# Fitting a minibinder to a Flammeovirga methyltransferase

How do you cover a patch of hydrophobic side chains when carboxylates lie all around it? Burying hydrocarbon is generally favorable, but taking water away from an acid is costly unless something replaces it. That was the problem posed by this site on the methylated-DNA--protein-cysteine methyltransferase from Flammeovirga.

Here is the target sequence: MKTTTFRDYIETPLGLIVVEATSKGVSKIRFLNEDEEVLNDLPNPHTMDAIEWVDQYFNGESKLGFEFPLDLDGTPFQKTVWNELCKIKYGTVVSYLDISERIGNPKAIRAVGAANGQNPIALAIPCHRVIGSDGSLTGYAGGIGRKKWLLQHEGHTKYGHEQLSMF

And here is the starting minibinder, 84 residues long: MKELSKEYIEELKEKIEELKELLEENEEEYLRRIREIVDEAKERLGENENLVMSLEMYADYKNPKYQYRQIVFYLKVLLKRLER

Here is the predicted structure of the unmutated complex.
Amino acid sequence: MKTTTFRDYIETPLGLIVVEATSKGVSKIRFLNEDEEVLNDLPNPHTMDAIEWVDQYFNGESKLGFEFPLDLDGTPFQKTVWNELCKIKYGTVVSYLDISERIGNPKAIRAVGAANGQNPIALAIPCHRVIGSDGSLTGYAGGIGRKKWLLQHEGHTKYGHEQLSMF
Amino acid sequence: MKELSKEYIEELKEKIEELKELLEENEEEYLRRIREIVDEAKERLGENENLVMSLEMYADYKNPKYQYRQIVFYLKVLLKRLER
Repeated sequence: MKTTTFRDYIETPLGLIVVEATSKGVSKIRFLNEDEEVLNDLPNPHTMDAIEWVDQYFNGESKLGFEFPLDLDGTPFQKTVWNELCKIKYGTVVSYLDISERIGNPKAIRAVGAANGQNPIALAIPCHRVIGSDGSLTGYAGGIGRKKWLLQHEGHTKYGHEQLSMF
Repeated sequence: MKELSKEYIEELKEKIEELKELLEENEEEYLRRIREIVDEAKERLGENENLVMSLEMYADYKNPKYQYRQIVFYLKVLLKRLER
């Protein structure tokens, strides 16, 4: 069954972000690819709330979590990981091992990494705050440069500095 | 109508450029101008156009700083279409 998709956009220091939602909640927040066009879909209350939150995040006006509802599509395992990611406070980082331990499966580090990379809700589900145990940034769906920027924005110049000096 | 479209485009550009200053100096006049811009777009393009409906939704948004950014974003999308 097809669900109506609502869309809204916001310009940020890291480029254009698209927010998608259903009538139930926000289903995606992501950076647009270079060759993507702005689509002619309508916003809804959920996209509008999320866009305001994204603006506040980049302006340093909000360091707290989000309150808009989500409509996530994913496996139970993915949702378990994403829920644990939401507990990572602004200005802190954790390792992939930390997350695997928190979900009760310390052997699932690679699966946690995969789920982290498949996070549909950039920024609000803070997958950028998960790093390697050695401090390495490893990967980010929006690109390592954006991950470093976001960590620096939140006050974590030590980690990003060391990794990006090699890029 | 090509001539009418050109005049509307130039007037819209001027109104957009004025919005930032109005927001900073006279919020009441800024809100009146937003409503005027959106009402004119609705009249000229039709209330069922998605861009017009998006503008209408943001015209009623309570946060003027955020409203300004989104209104200007969608007005610029509209301008690009009118200039094709």

Every structure and every change in binding that follows was computed, with nothing measured at the bench.

The binder met the target mainly through its third and fourth helices. On the third, N50, M53, S54, M57 and Y58 ran along the target's N40, L42, P43 and M48. On the fourth, Q70, F73 and Y74 faced the target strand carrying D8 and Y9. Between these groups, binder Y61, K65, Y66 and R69 met the target acids E52, D55 and E61. Each mutant was made from the best design so far, which we will call the current lead.

## F73L

Replacing F73 with leucine, on the binder's fourth helix, was predicted to destabilize the complex. The phenyl ring had rested against target Y9, L16 and V38. The mutant could not be placed reliably, so we have no new contacts to compare, but a smaller, branched side chain may have covered that patch less well than a flat ring. F73 stayed.

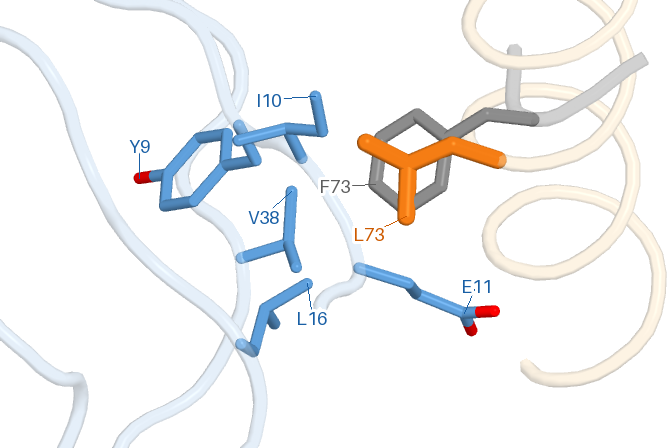
Binder F73L near target Y9, L16 and V38, with the old side chain in gray, the new one in orange and target residues in blue. Throughout, dashed lines are the polar contacts of just the one model drawn; some don't hold up in repeat predictions, and the text doesn't count them.

## Q70F

One turn earlier on that helix, Q70F ranked far worse than the starting design. Glutamine had hydrogen-bonded to target D8 and the backbone of Y9 while leaning on I51. Phenylalanine can make neither bond and needs more room, which plausibly explains the result, although the mutant's position on the target was uncertain. The replacement was dropped.

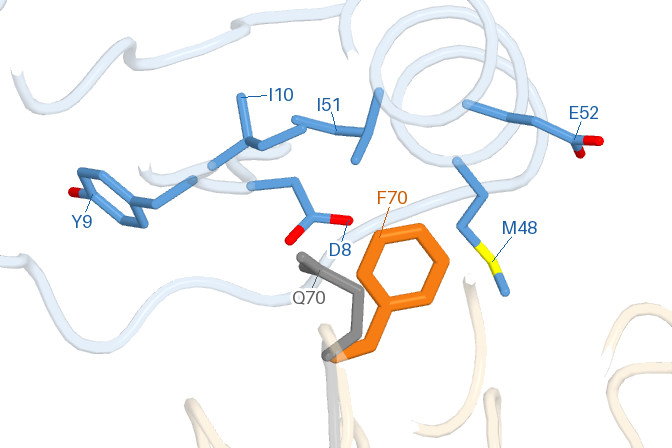
Binder Q70F, laid onto the earlier design's pose, near target D8, Y9 and I51.

## L51P

A proline in place of binder L51, on the third helix, left the ranking about where it was. Leucine had only grazed target N40, and proline found no lasting partner. Elsewhere, binder Y58 lost its contact with target P43. Proline often disrupts helices, but was perhaps tolerated so near the start of this one. Leucine was retained.

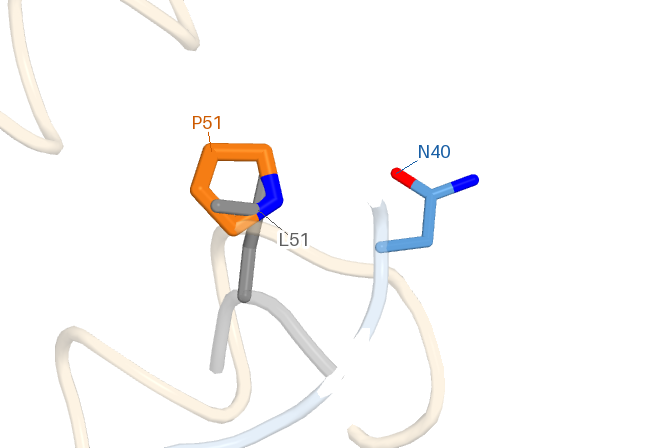
Binder L51P beside target N40.

## M53K

The M53K mutant, also on the third helix, ranked far better and became the current lead. Both methionine and lysine lay against target L42. Farther away, binder F73 gained a contact with target E11, and binder R69 lost one with target I10.

These contacts do not explain so large a gain. A positive charge may have suited this acidic surface while the lysine's methylene groups preserved the packing, but no new salt bridge appeared.

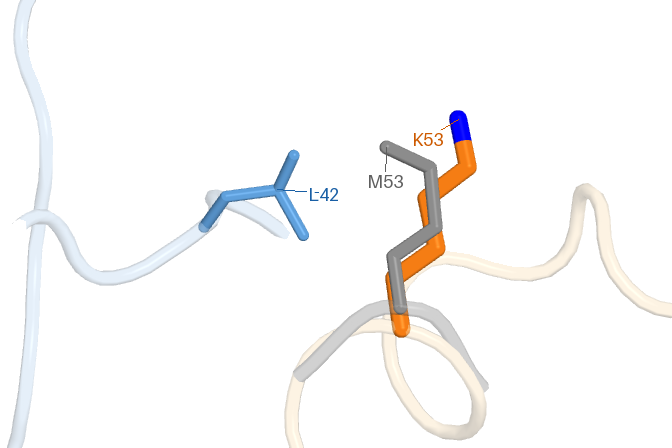
Binder M53K beside target L42.

## E49N

In the loop before the binder's third helix, E49N made little difference to predicted stability. Glutamate had brushed target N40, and asparagine made no consistent contact, so there was apparently little to lose. The replacement was not carried forward.

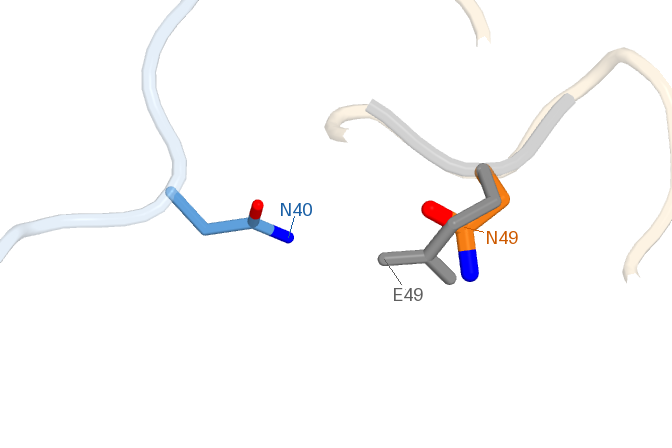
Binder E49N and target N40.

## R81H

R81H, on the binder's fourth helix, ranked about level with the current lead. Neither arginine nor histidine held a steady contact with the target in this comparison, which fits a neutral result. R81 remained.

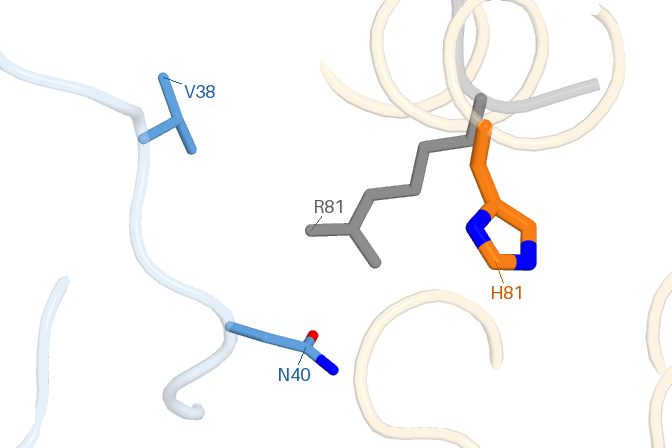
Binder R81H with target V38 and N40.

## Y58L

Exchanging Y58 for leucine on the third helix was predicted to destabilize the complex greatly. Tyrosine had packed against target D8 and M48 and hydrogen-bonded to D8, whereas leucine scarcely reached M48.

The neighboring contacts shifted too. Binder S54 lost target P43, binder R69 regained target I10, and binder Y66 picked up target M48 and a hydrogen bond to D8. Those additions apparently did not compensate for the poor fit of leucine, and the current lead was unchanged.

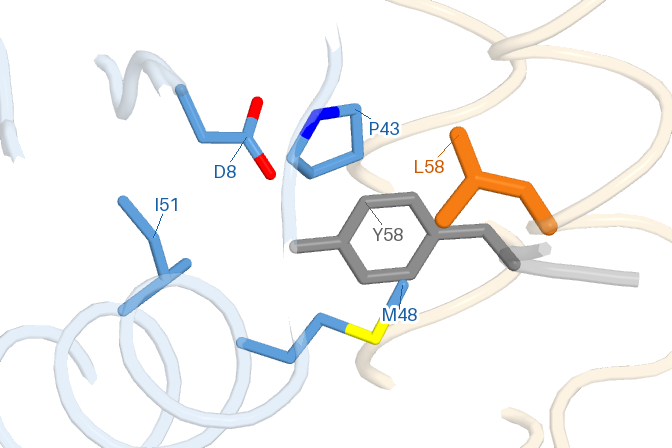
Binder Y58L among target D8, P43, M48 and I51.

## K53R

Arginine at binder position 53 ranked about the same as lysine, and lysine was kept. Both rested on target L42. Since both carry a positive charge on a hydrocarbon stem, the tie was consistent with charge mattering more here than the shape of the charged group.

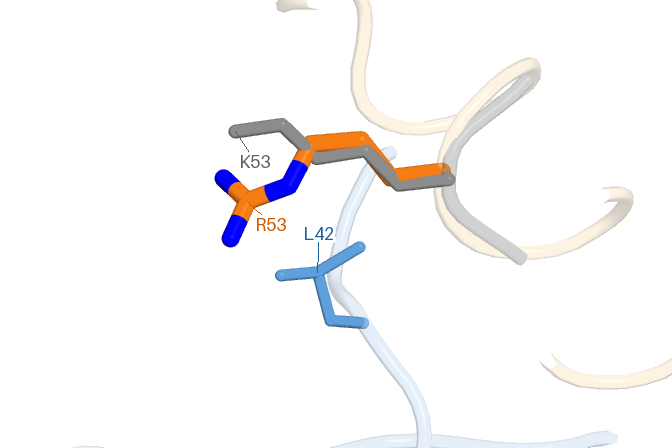
Binder K53R beside target L42.

## Y66F

Removing a single hydroxyl from the fourth helix, with Y66F, was predicted to stabilize the complex. In the current lead, tyrosine had hydrogen-bonded to the backbone of target M48 and packed against I51, E52 and D55. Phenylalanine kept the packing without the bond, and the salt bridge from binder K65 to target E61 also disappeared.

Why would losing polar contacts help? Perhaps the hydroxyl cost more to strip of water than its bond repaid. This mutant, M53K+Y66F, became the current lead.

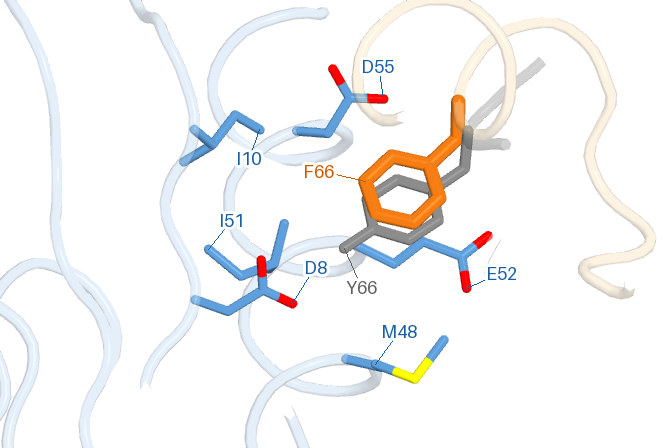
Binder Y66F with target M48, I51, E52 and D55.

## Q70F on M53K+Y66F

On this new background, Q70F again ranked far worse and was discarded. Here the binder's glutamine had bonded to the backbone of target Y9 and touched I51, with no bond to D8. The mutant once more had no reliable placement. The repeat suggested that losing the D8 bond was not the whole explanation, and that the backbone bond or the available space mattered.

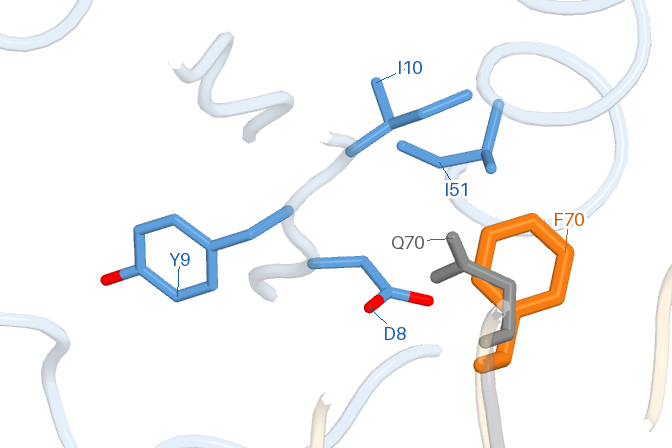
Binder Q70F with target D8, Y9, I10 and I51.

## Y61R

Y61R, in the loop between the binder's third and fourth helices, ranked better. Tyrosine had lain against target M48 and E52, with a hydrogen bond to E52. Arginine kept the M48 contact and formed salt bridges with both D49 and E52, so it probably suited this boundary between hydrophobic and acidic surface.

Meanwhile, binder Y74 gained a hydrogen bond to the backbone of target Y9, and binder F73 lost target V38. The current lead was now M53K+Y61R+Y66F.

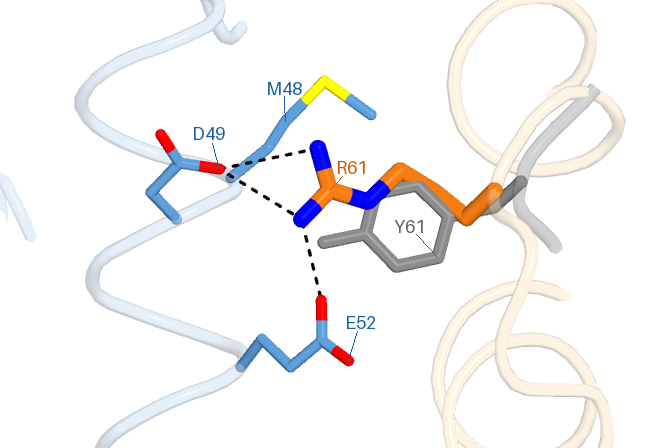
Binder Y61R with target M48, D49 and E52.

## Y58I

Isoleucine at binder position 58 was predicted to stabilize the complex, and Y58I joined the current lead. It gave up tyrosine's contacts with target D8 but stayed against M48. Binder N50, M57 and F66 gained contacts with target D41, P45 and M48, respectively, while binder S54 lost target P43 and binder N63 lost a hydrogen bond to target E52.

Recall that leucine had fared very differently. Both replacements lost D8, so isoleucine's fuller contact with M48 may have made the difference. However, binder positions 61 and 66 had changed in between, so we cannot credit side-chain shape alone.

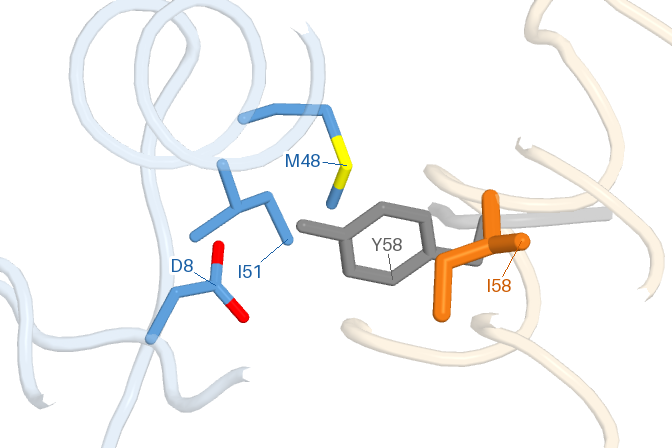
Binder Y58I with target D8, M48 and I51.

## F66Y

With the hydroxyl restored at binder position 66, the mutant ranked far worse. Tyrosine kept target M48, I51 and E52, lost D55 and hydrogen-bonded to D8. Binder Q70 also bonded to target D8, and binder R69 touched target I10, but binder E49, N50 and M57 lost contacts with the target loop at N40, D41 and N44.

Accommodating the hydroxyl may have shifted the binder away from that loop. Phenylalanine had now outranked tyrosine on two backgrounds, and it stayed.

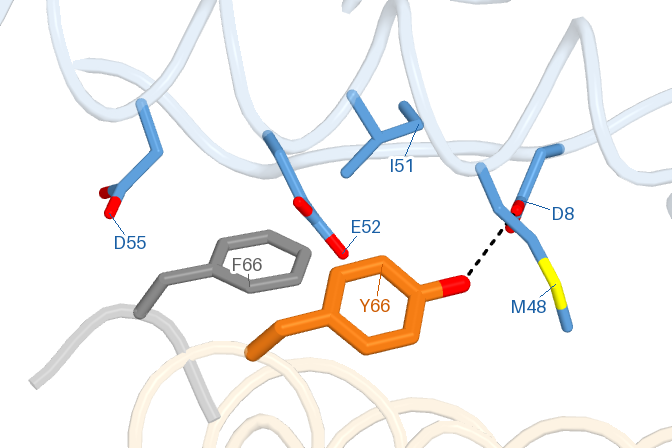
Binder F66Y with target D8, M48, I51, E52 and D55.

## N50V

Predicted stability hardly moved with N50V, at the start of the third helix. Valine lost asparagine's hydrogen bond to the backbone of target N40 but still lay along N40, D41 and L42. Binder E49 lost its bond to target N40, and binder R81 traded packing on N40 for a bond to the backbone of target V38. The asparagine's bond thus seemed dispensable, but with no gain, N50 remained.

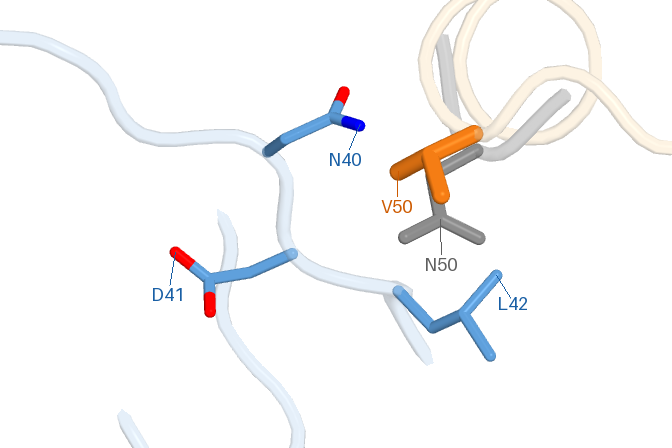
Binder N50V along target N40, D41 and L42.

## F66V

Shrinking binder F66 to valine brought a large predicted destabilization. Valine still touched target E52 and D55 but no longer reached the hydrophobic M48 and I51, a likely cause of the drop. Contacts with target N40, D41 and N44 were also lost. New hydrogen bonds from binder R61 to the target's M48 backbone and from binder Q70 to target D8 did not rescue the mutant, which was set aside.

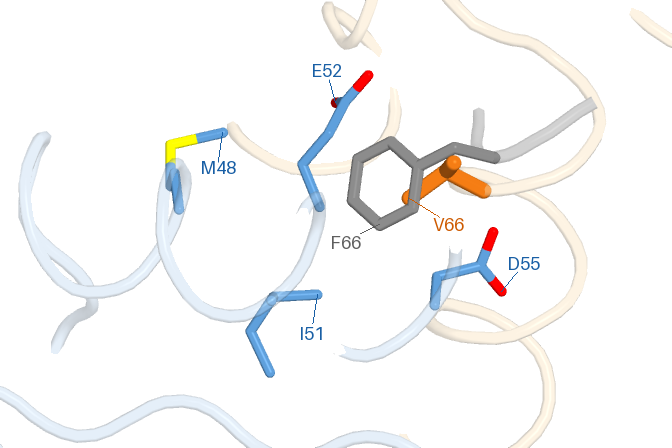
Binder F66V with target M48, I51, E52 and D55.

## F66W

Enlarging the same residue to tryptophan ranked worse. The indole touched target M48, I51, E52 and D55, just as phenylalanine had, and binder K53 gained target P43. The contacts therefore offer no clear explanation, though the ring's extra bulk or polar NH may have fitted less comfortably. F66 was kept.

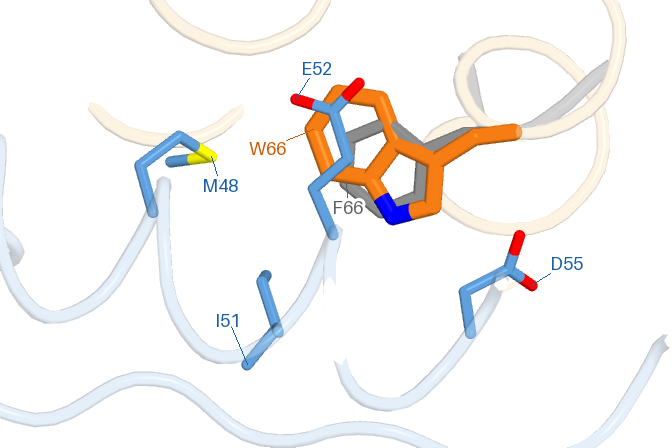
Binder F66W with target M48, I51, E52 and D55.

## R69E

Reversing a charge on the fourth helix, with R69E, was predicted to destabilize the complex. Arginine had formed salt bridges with target D55 and E61 and rested against N59. Glutamate lost these and put a negative charge near D55, so attraction probably gave way to repulsion. The current lead kept its arginine.

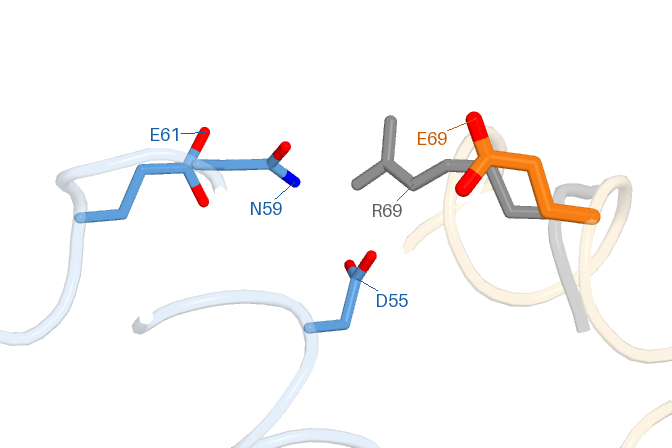
Binder R69E with target D55, N59 and E61.

## N63H

N63H, in the loop before the binder's fourth helix, ranked essentially even with the current lead. Asparagine had skimmed target E52, Q56 and E61, while histidine settled against E52. That closer contact brought no evident benefit, and the replacement was not adopted.

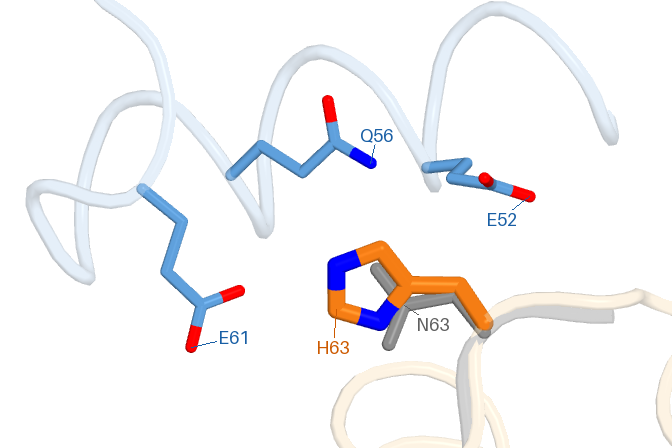
Binder N63H with target E52, Q56 and E61.

## M53K+Y58I+Y61R+Y66F

The best design overall carried these four replacements. It ranked far better than the start, and its interface was predicted with confidence.

Here is its sequence: MKELSKEYIEELKEKIEELKELLEENEEEYLRRIREIVDEAKERLGENENLVKSLEMIADRKNPKFQYRQIVFYLKVLLKRLER

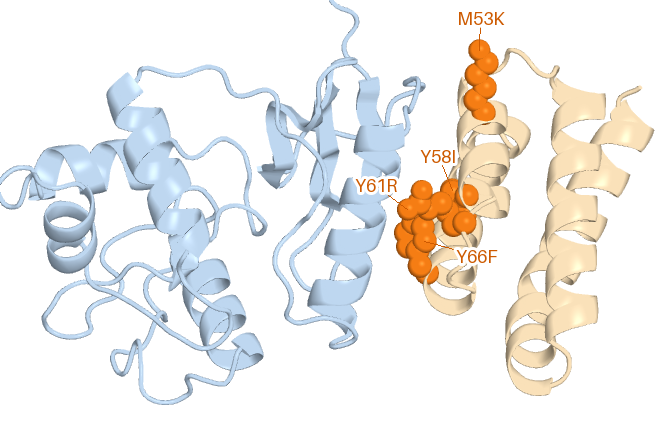
The whole final complex, with the target in pale blue, the binder in pale orange and side chains that differ from the start as orange spheres.

So what did this target want from a binder? At the center, the predictions favored well-fitted hydrophobic side chains, with binder F66 over target M48 and I51, and binder I58 against M48. At position 66, valine, tyrosine and tryptophan all ranked below phenylalanine. At position 58, leucine ranked far worse than tyrosine on the one background where it was tried.

Around that center, the predictions favored long, positively charged side chains. Binder R61 paired with target D49 and E52, binder R69 paired with target D55 and E61, and either lysine or arginine at binder position 53 lay on target L42. Along the target's strands, they favored glutamine at binder position 70, bonded to the backbone of Y9, and phenylalanine at binder position 73, against Y9 and L16. Binder M57, Y74 and V77 also made contacts but were never varied, while the replacements tried at binder positions 49, 50, 51, 63 and 81 mattered little.

The predictions argued against an acid at binder position 69, a phenyl ring at 70 and the smaller leucine at 73. They also gave no automatic reward for hydrogen bonds: the replacements kept at positions 58 and 66 each gave one up, preserved their hydrophobic packing and ranked better.